User: What chemical problem does this site pose? The target is an Hsp20/alpha crystallin family protein from Alicyclobacillus herbarius, possibly just one domain of it.

Target sequence: MSRAAGPGIPGMWNPFGENVGASPQTTGYPPVDVYETKHEVIVIFELPGLHRAGDVRLAVYPDRLEVRGEIVRRYDGLSGREPVISERRIGSFERVVLLPSRVRKQHARAHYRQGLLEVRLIKEGKTGETDANVIDVDFL

Starting minibinder: QLDIELYIERFENYKDDEEAEDAFAEFYLENFDYFEERAGNEEELDELFDEFLEIFLEALRRRKQ

Modelled complex:
């Protein structure tokens, strides 16, 4: 029994590329990791290319976190040139992240460093965990 | 320099434990760098959270007496 470890099929491109459709929706952008601790929910977005706070907006809900914004090609300084290869994610983005636990929507810490947006959220206390019918939901 | 008593003076009108816990959440996040510098990992951070929450609640209870 052997595996094809030698020269592969020429052209490792998608053999179905022409039939896939024009431009698939980029689901799952920005990429996200969600961690849960005893008291917190930590949401980490991979979002290279933000330059100022106005490039991103976060909306906190008790059961979800929404991120919206735009990545602007700013640092290239190459006026009038088109890239020969263009793989960077540029432009508008929006993602809704369901949270593993309910959080206090009024309190969040968001810190952007080295292309990562870290959002720290504090879980609701015992009262919020008792399935009360009164919830505070903000619509986007 | 973390001064719980001075911070608590800002919350003189809280009504119940839920409001006190909400105030603590704000305090914790406003001073997160202090907690992060003292905790070597997330488990230690949870322990610091519990410890300071209890100190915070006790201080608020004393003000109500």
């Amino acid at each position: 029994m052997s595996r094809a470890a030698g020269p592969g099929i020429p052209g490792m491109w998608n053999p179905f590329g022409e039939n896939v459709g024009a431009s698939p929706q980029t689901t799952g952008y920005p990429p996200v990791d969600v961690y849960e601790t005893k008291h917190e929910v930590i949401v980490i977005f991979e979002l290279p290319g933000l330059h100022r706070a106005g490039d991103v907006r976060l909306a906190v809900y008790p059961d979800r976190l929404e991120v919206r914004g735009e990545i602007v090609r700013r640092y290239d300084g190459l006026s009038g040139r088109e890239p020969v290869i263009s793989e960077r994610r540029i432009g508008s983005f929006e993602r809704v992240v369901l949270l593993p636990s309910r959080v206090r929507k009024q309190h969040a810490r968001a810190h952007y460093r080295q292309g990562l947006l870290e959002v720290r959220l504090i879980k609701e206390g015992k009262t919020g965990e008792t399935d009360a019918n009164v919830i505070d939901v903000d619509f986007l | 320099q973390l001064d719980i008593e001075l911070y608590i003076e800002r919350f003189e009108n809280y009504k119940d434990d839920e409001e006190a816990e909400d105030a603590f959440a704000e305090f914790y996040l406003e001073n997160f760098d202090y907690f992060e510098e003292r905790a070597g990992n997330e488990e230690e951070l949870d322990e610091l959270f519990d410890e300071f929450l209890e100190i915070f609640l006790e201080a608020l209870r004393r003000r109500k007496q």

Advisor: The binder has to cover nonpolar surface while accommodating the charges around it. The target's I122 and A108 lie among basic K38, R104, R109 and R120, acidic E40, and the histidines H39 and H107, on a patch of strands and loops. The binder meets this patch with helices 2 and 3. All structures and binding effects discussed here are computed, not measured.

User: With the starting design as the incumbent, what does E18D+Y28N+D50P do?

Advisor: It is predicted to destabilize the complex severely, and no reliable pose emerges. In the incumbent, E18 pairs with the target's R104, Y28 hydrogen-bonds to E40 and rests on I122, and D50 engages K38 and H39. Shorter side chains may not reach, and proline can disrupt helix 3, but the effects cannot be separated.

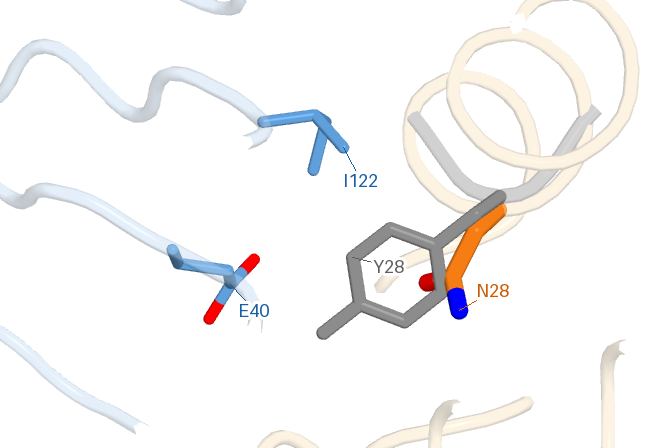
Y28N near target E40 and I122, with the variant laid onto the earlier pose; the old side chain is gray, the new one orange and target residues blue. Here and below, any dashes link polar atoms that lie close in one sampled model; the text follows the consensus of the predictions, so the two can differ.

User: What about F49Y+D50L?

Advisor: Predicted affinity falls sharply, leaving the binder's placement uncertain. Its F49 normally lies against the target's H39 and I122, where an added hydroxyl may be hard to accommodate. Leucine also cannot reproduce D50's salt bridge to K38 or its hydrogen bond to H39.

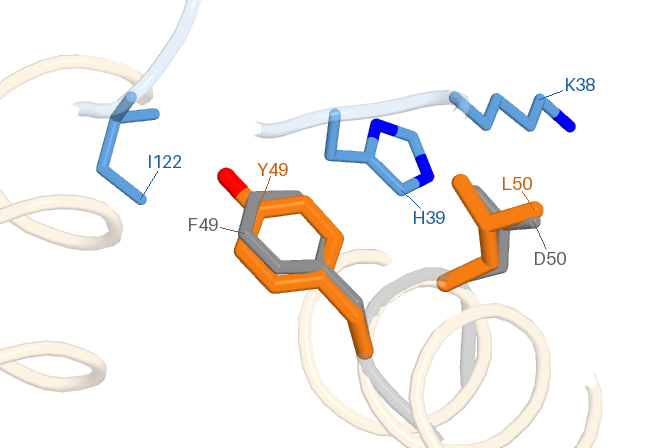
F49Y+D50L near target K38, H39 and I122, with the variant laid onto the earlier pose.

User: How does F32D+D46K fare?

Advisor: It comes out far behind in the prediction, without a dependable pose. The binder's F32 lies against target R109 and R120, and aspartate gives up that broad surface despite its complementary charge. Lysine at 46 would put a positive charge beside the target's K38, which may add repulsion.

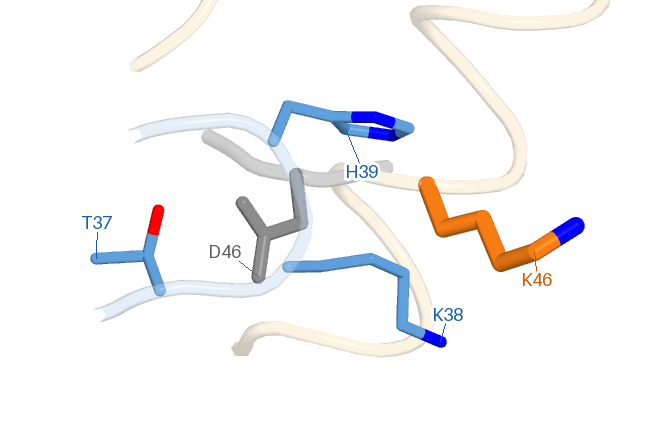
D46K beside target T37, K38 and H39.

User: And E18R+E21T+F49E?

Advisor: This is predicted to be very damaging, and no new contacts can be assigned with confidence. Binder E18 and E21 both form salt bridges to the target's R104, which neither arginine nor threonine can do. F49E also brings a charge to where a ring covers I122.

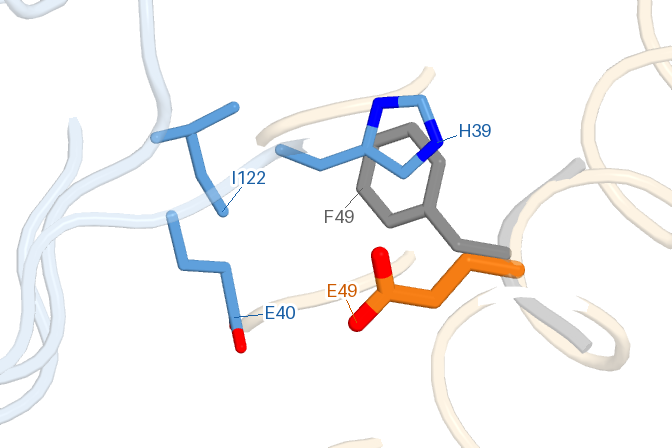
F49E near target H39, E40 and I122, with the variant laid onto the earlier pose.

User: What happens with L29E+F49L?

Advisor: The pair is predicted to diminish binding greatly, with no trustworthy pose. The binder's L29 sits against target H107, A108 and I122, where burying a carboxylate is probably costly. Leucine at 49 stays hydrophobic but lacks phenylalanine's flat face.

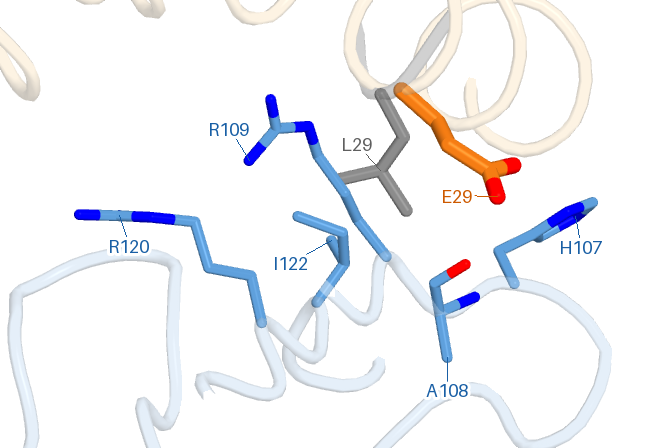
L29E near target H107, A108, R109, R120 and I122, with the variant laid onto the earlier pose.

User: What does L29A+E42D+L45F give?

Advisor: A steep fall in predicted affinity, and an unresolved pose. Alanine would leave much of L29's space empty, and aspartate shortens the reach of E42 toward the target's R120. Phenylalanine adds bulk where L45 only grazes target E40 and R120. Any of these could contribute.

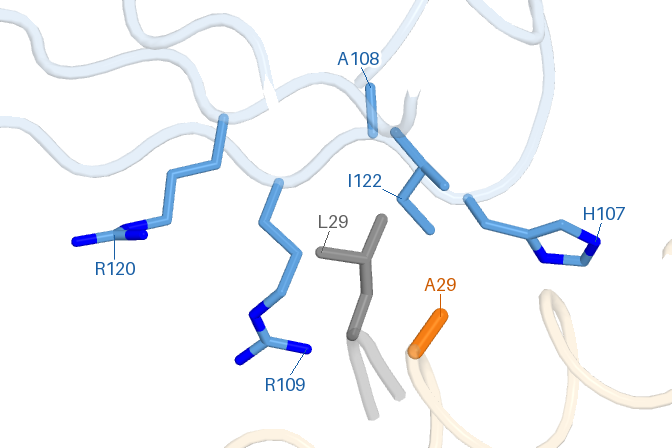
L29A near target H107, A108, R109, R120 and I122.

User: How about E26I+F32W?

Advisor: The changes are predicted to destabilize the complex strongly, and the binder finds no convincing position. E26 rests on the target's H107, and its replacement is beta-branched, a shape less suited to helices. Tryptophan may be too large for F32's place against R109 and R120.

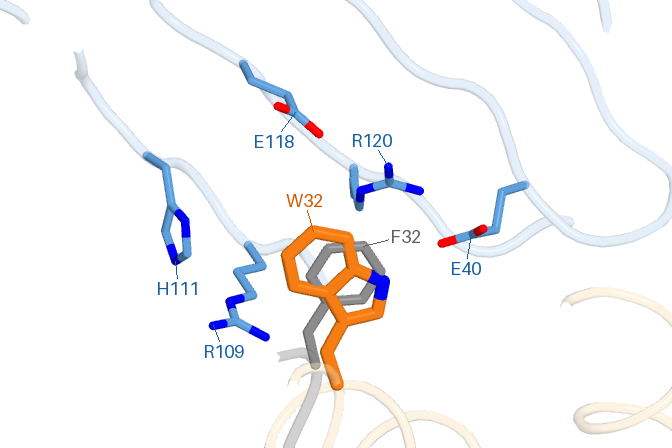
F32W near target E40, R109, H111, E118 and R120.

User: And E42M+D46L?

Advisor: This variant lands far behind in the prediction, again without a reliable pose. Binder E42 pairs with the target's R120, while D46 lies against K38 and H39. Making both nonpolar plausibly suits this charged edge poorly, even though it removes a like charge near the target's E40.

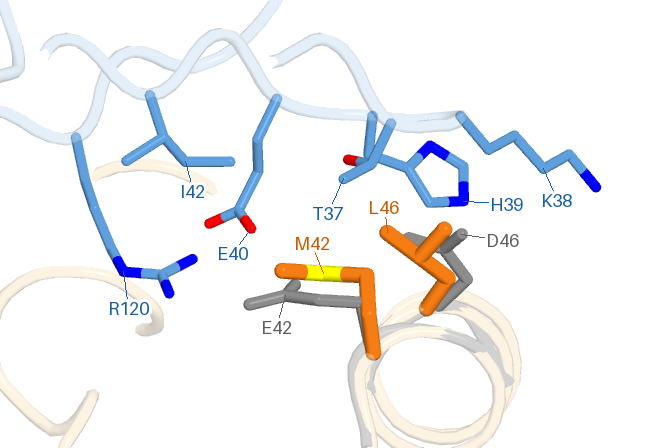
E42M+D46L near target T37, K38, H39, E40, I42 and R120, with the variant laid onto the earlier pose.

User: What does E18N+E26L do?

Advisor: It is predicted to boost binding, and becomes the incumbent. N18 trades the salt bridge to target R104 for hydrogen bonding, including through the backbone. L26 still rests on H107, now with a nonpolar side chain that may suit the ring better. Elsewhere, binder L29 gains contact with R109, D22 stops packing against H107, and E42 loses its salt bridge to R120. Neither change can take the credit alone.

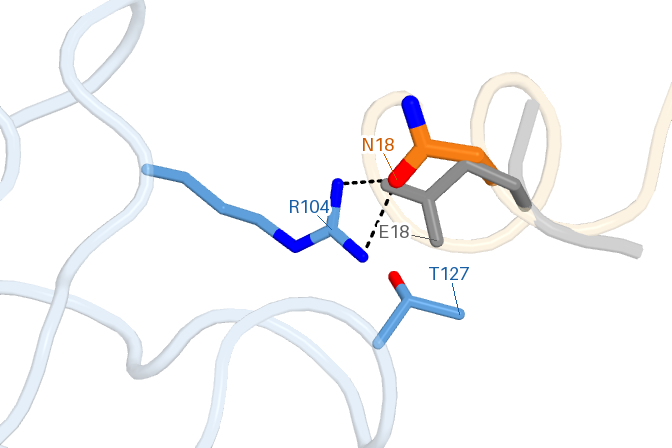
E18N beside target R104 and T127.

User: On that background, what about D33Q+D46S?

Advisor: It is predicted to be tolerated, with essentially no difference, so the incumbent stays. Q33 loses the salt bridge to the target's R109, and S46 only brushes T37, K38 and H39. Binder E42 regains its pairing with R120, which may compensate, or the lost contacts may simply contribute little.

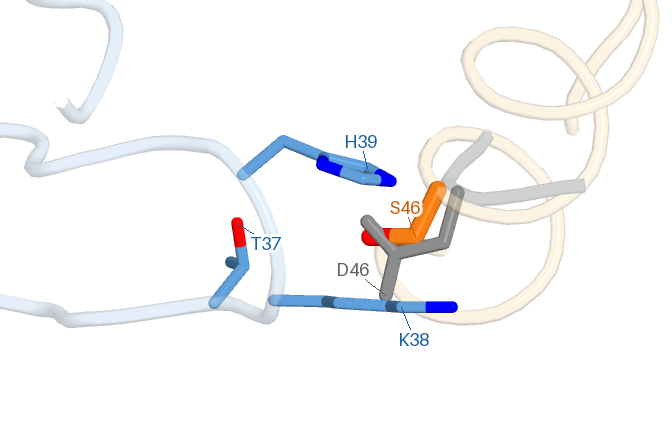
D46S beside target T37, K38 and H39.

User: How does D22E+L29F+F49W do?

Advisor: Predicted affinity drops a long way. Yet E22 keeps its bonds to target R104 and H107, F29 touches the same residues as leucine, and W49 still meets H39 and I122. Binder N18 loses its backbone hydrogen bond to R104, but other contacts form. The contacts do not explain so large a drop.

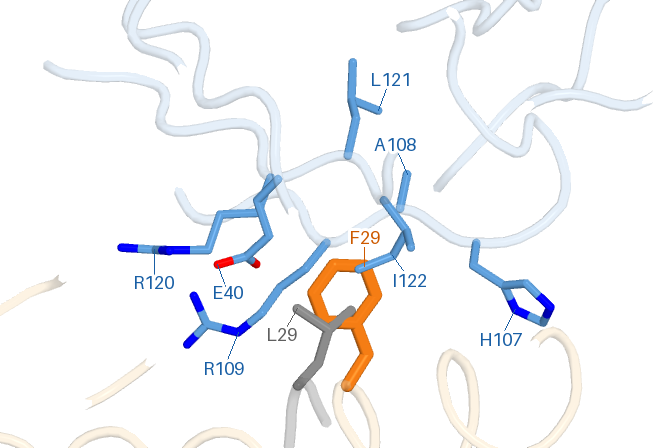
L29F among target E40, H107, A108, R109, R120, L121 and I122.

User: And I4M+L29Y+E47D?

Advisor: This set is predicted to stabilize the complex, and is carried forward as the incumbent. Y29 keeps leucine's packing partners and adds hydrogen bonds to the target's E40 and the backbone of R120 and L121. Binder Y28 gives up its own bond to E40 and D22 its bond to H107, while E42 pairs with R120 and D46 bonds to the backbone of K38.

Positions 4 and 47 have no steady target contact before or after, so tyrosine is the likeliest contributor, though it is not tested alone. Its ring can fill the space while its hydroxyl satisfies polar groups, which phenylalanine cannot do.

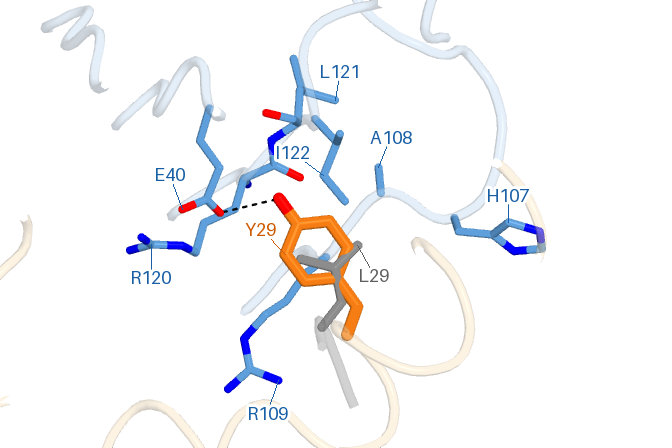
L29Y among target E40, H107, A108, R109, R120, L121 and I122.

User: What about F27L+E36K+N41G?

Advisor: It comes out behind in the prediction. None of these binder positions steadily touches the target, with either side chain. Y29 gains packing against target L121 and E42 loses it against T37, which explains little. An effect on the binder's own fold is possible.

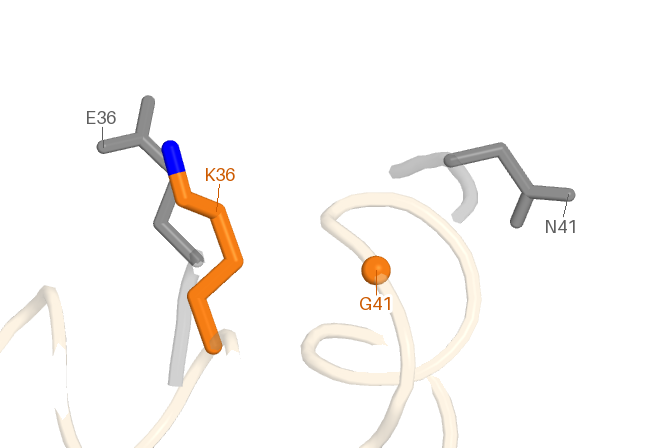
E36K+N41G, with no target residue close enough to be drawn.

User: How does N18V+L26K+F49V fare?

Advisor: It is predicted to be highly damaging. V18 loses the hydrogen bonding to target R104 and hardly reaches it. K26 still lies against H107 but brings positive charge to an already basic region. V49 keeps H39 and loses I122, suggesting that valine is too small to span both.

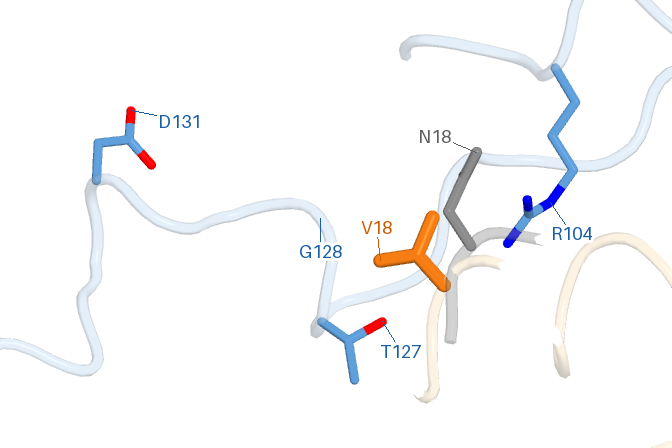
N18V near target R104, T127, G128 and D131.

User: What do the longer acids of D17E+D22E+D46E do?

Advisor: They are predicted to diminish binding. Position 17 stays clear of the target. E22 keeps the salt bridge to R104 but loses contact with Q106, while E46 retains its bond to the K38 backbone and adds contacts with T37 and H39. The contacts offer no clear cause, and gaining some does not guarantee a better prediction.

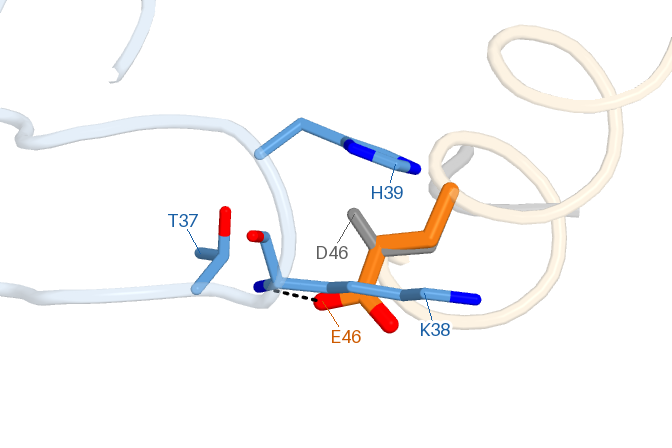
D46E beside target T37, K38 and H39.

User: And Y7F+F27L?

Advisor: Predicted affinity falls. Neither position has a steady target contact, old or new, and binder A25 and Y28 actually gain packing against the target's I122. F27L also appears in the earlier trial with E36K+N41G, so that ring may support the binder's fold, but this remains an inference.

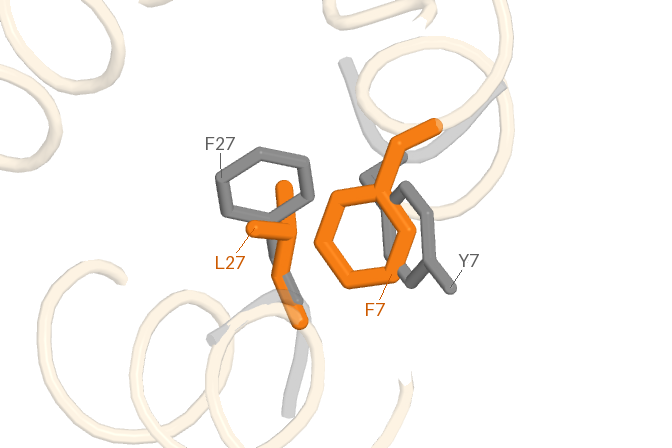
Y7F+F27L, with the old binder laid onto the new pose and no target residue close enough to be drawn.

User: What is the effect of L26K+E42N?

Advisor: The pair is predicted to destabilize the complex. K26 remains against the target's H107, while N42 keeps T37 but loses the salt bridge to R120. Both changes make the binder less negative opposite a basic surface. That bridge is probably not the whole story, since the E18N+E26L design advances without it.

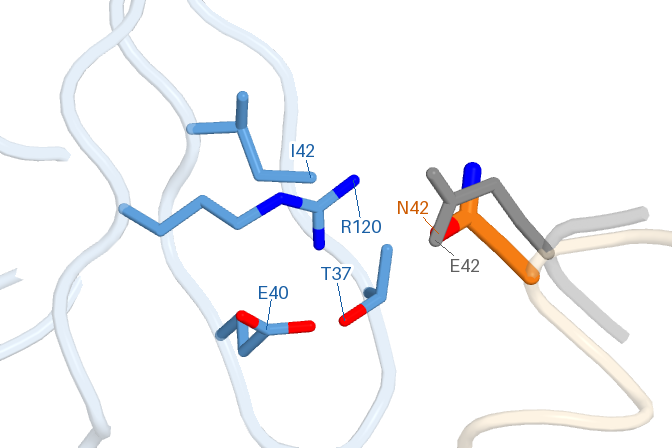
E42N near target T37, E40, I42 and R120.

User: How about E21W+L45H?

Advisor: It falls far behind in the prediction, and the pose shifts. W21 leans on the target's R104 but loses glutamate's salt bridge there and its hydrogen bond to T127. H45, like leucine, only skims E40 and R120. Binder D33 and E42 also lose their salt bridges to R109 and R120, so the disturbance spreads across the site.

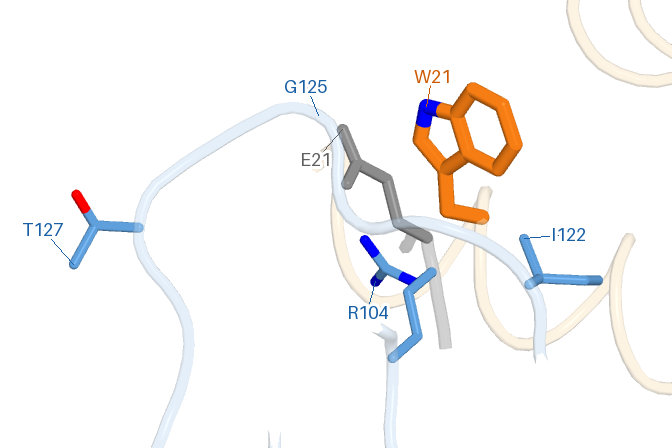
E21W near target R104, I122, G125 and T127.

User: And E21D+F49I?

Advisor: These changes are predicted to diminish binding substantially. D21 still pairs with the target's R104 but no longer bonds to T127. I49 touches H39 and loses I122, as valine does. Binder Y28 gains contacts with E40 and I122, apparently without making up for the losses.

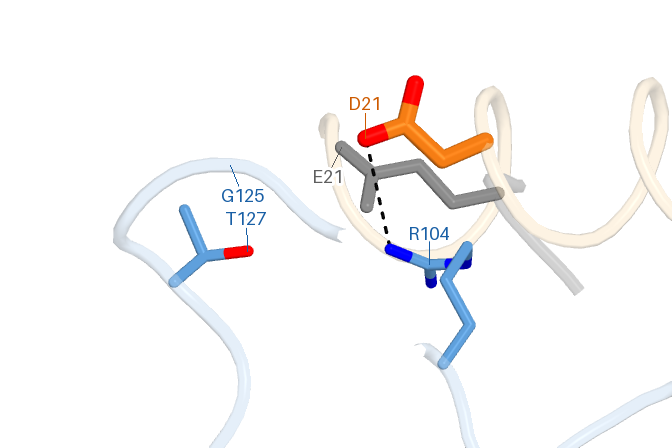
E21D near target R104, G125 and T127.

User: Which design is best overall?

Advisor: The incumbent carrying I4M+E18N+E26L+L29Y+E47D comes out far ahead of the start in the prediction, with a confidently modelled interface.

Final sequence: QLDMELYIERFENYKDDNEAEDAFALFYYENFDYFEERAGNEEELDDLFDEFLEIFLEALRRRKQ

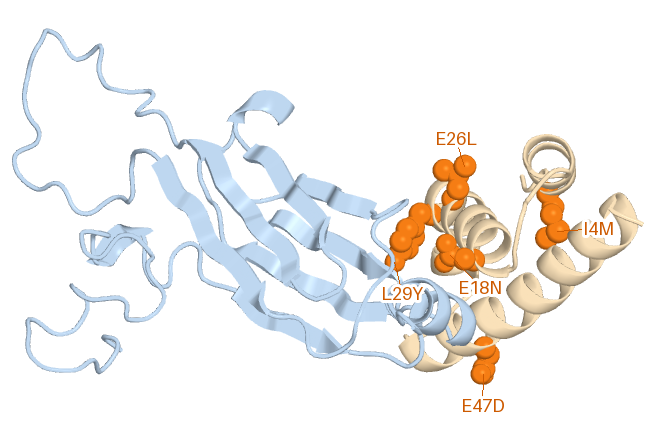
The whole final complex, with the target pale blue, the binder pale orange and side chains that differ from the start as orange spheres.

User: What does this target want from a binder?

Advisor: The predictions favor an aromatic core with a polar, mostly acidic rim, though every trial combines changes, so individual preferences are inferred. At the center, they favor tyrosine at binder position 29, covering the target's A108 and I122 while hydrogen-bonding to E40 and the strand backbone. Phenylalanine suits position 49, against H39 and I122, and position 32, against R109 and R120. Every variant replacing either ring is predicted to fare far worse. A25 and L26 supply nonpolar contact with H107.

Around the target's R104, the predictions favor asparagine at 18, aspartate at 22, and glutamate at 21, which also reaches T127. On helix 3, they favor keeping E42 near R120 and D50 against K38 and H39. Positions 33 and 46 look more forgiving, accepting glutamine and serine together.

The predictions argue against adding positive charge opposite this basic site, shrinking or charging the core residues, placing proline in helix 3, and assuming that a residue away from the interface, such as F27, is free to change.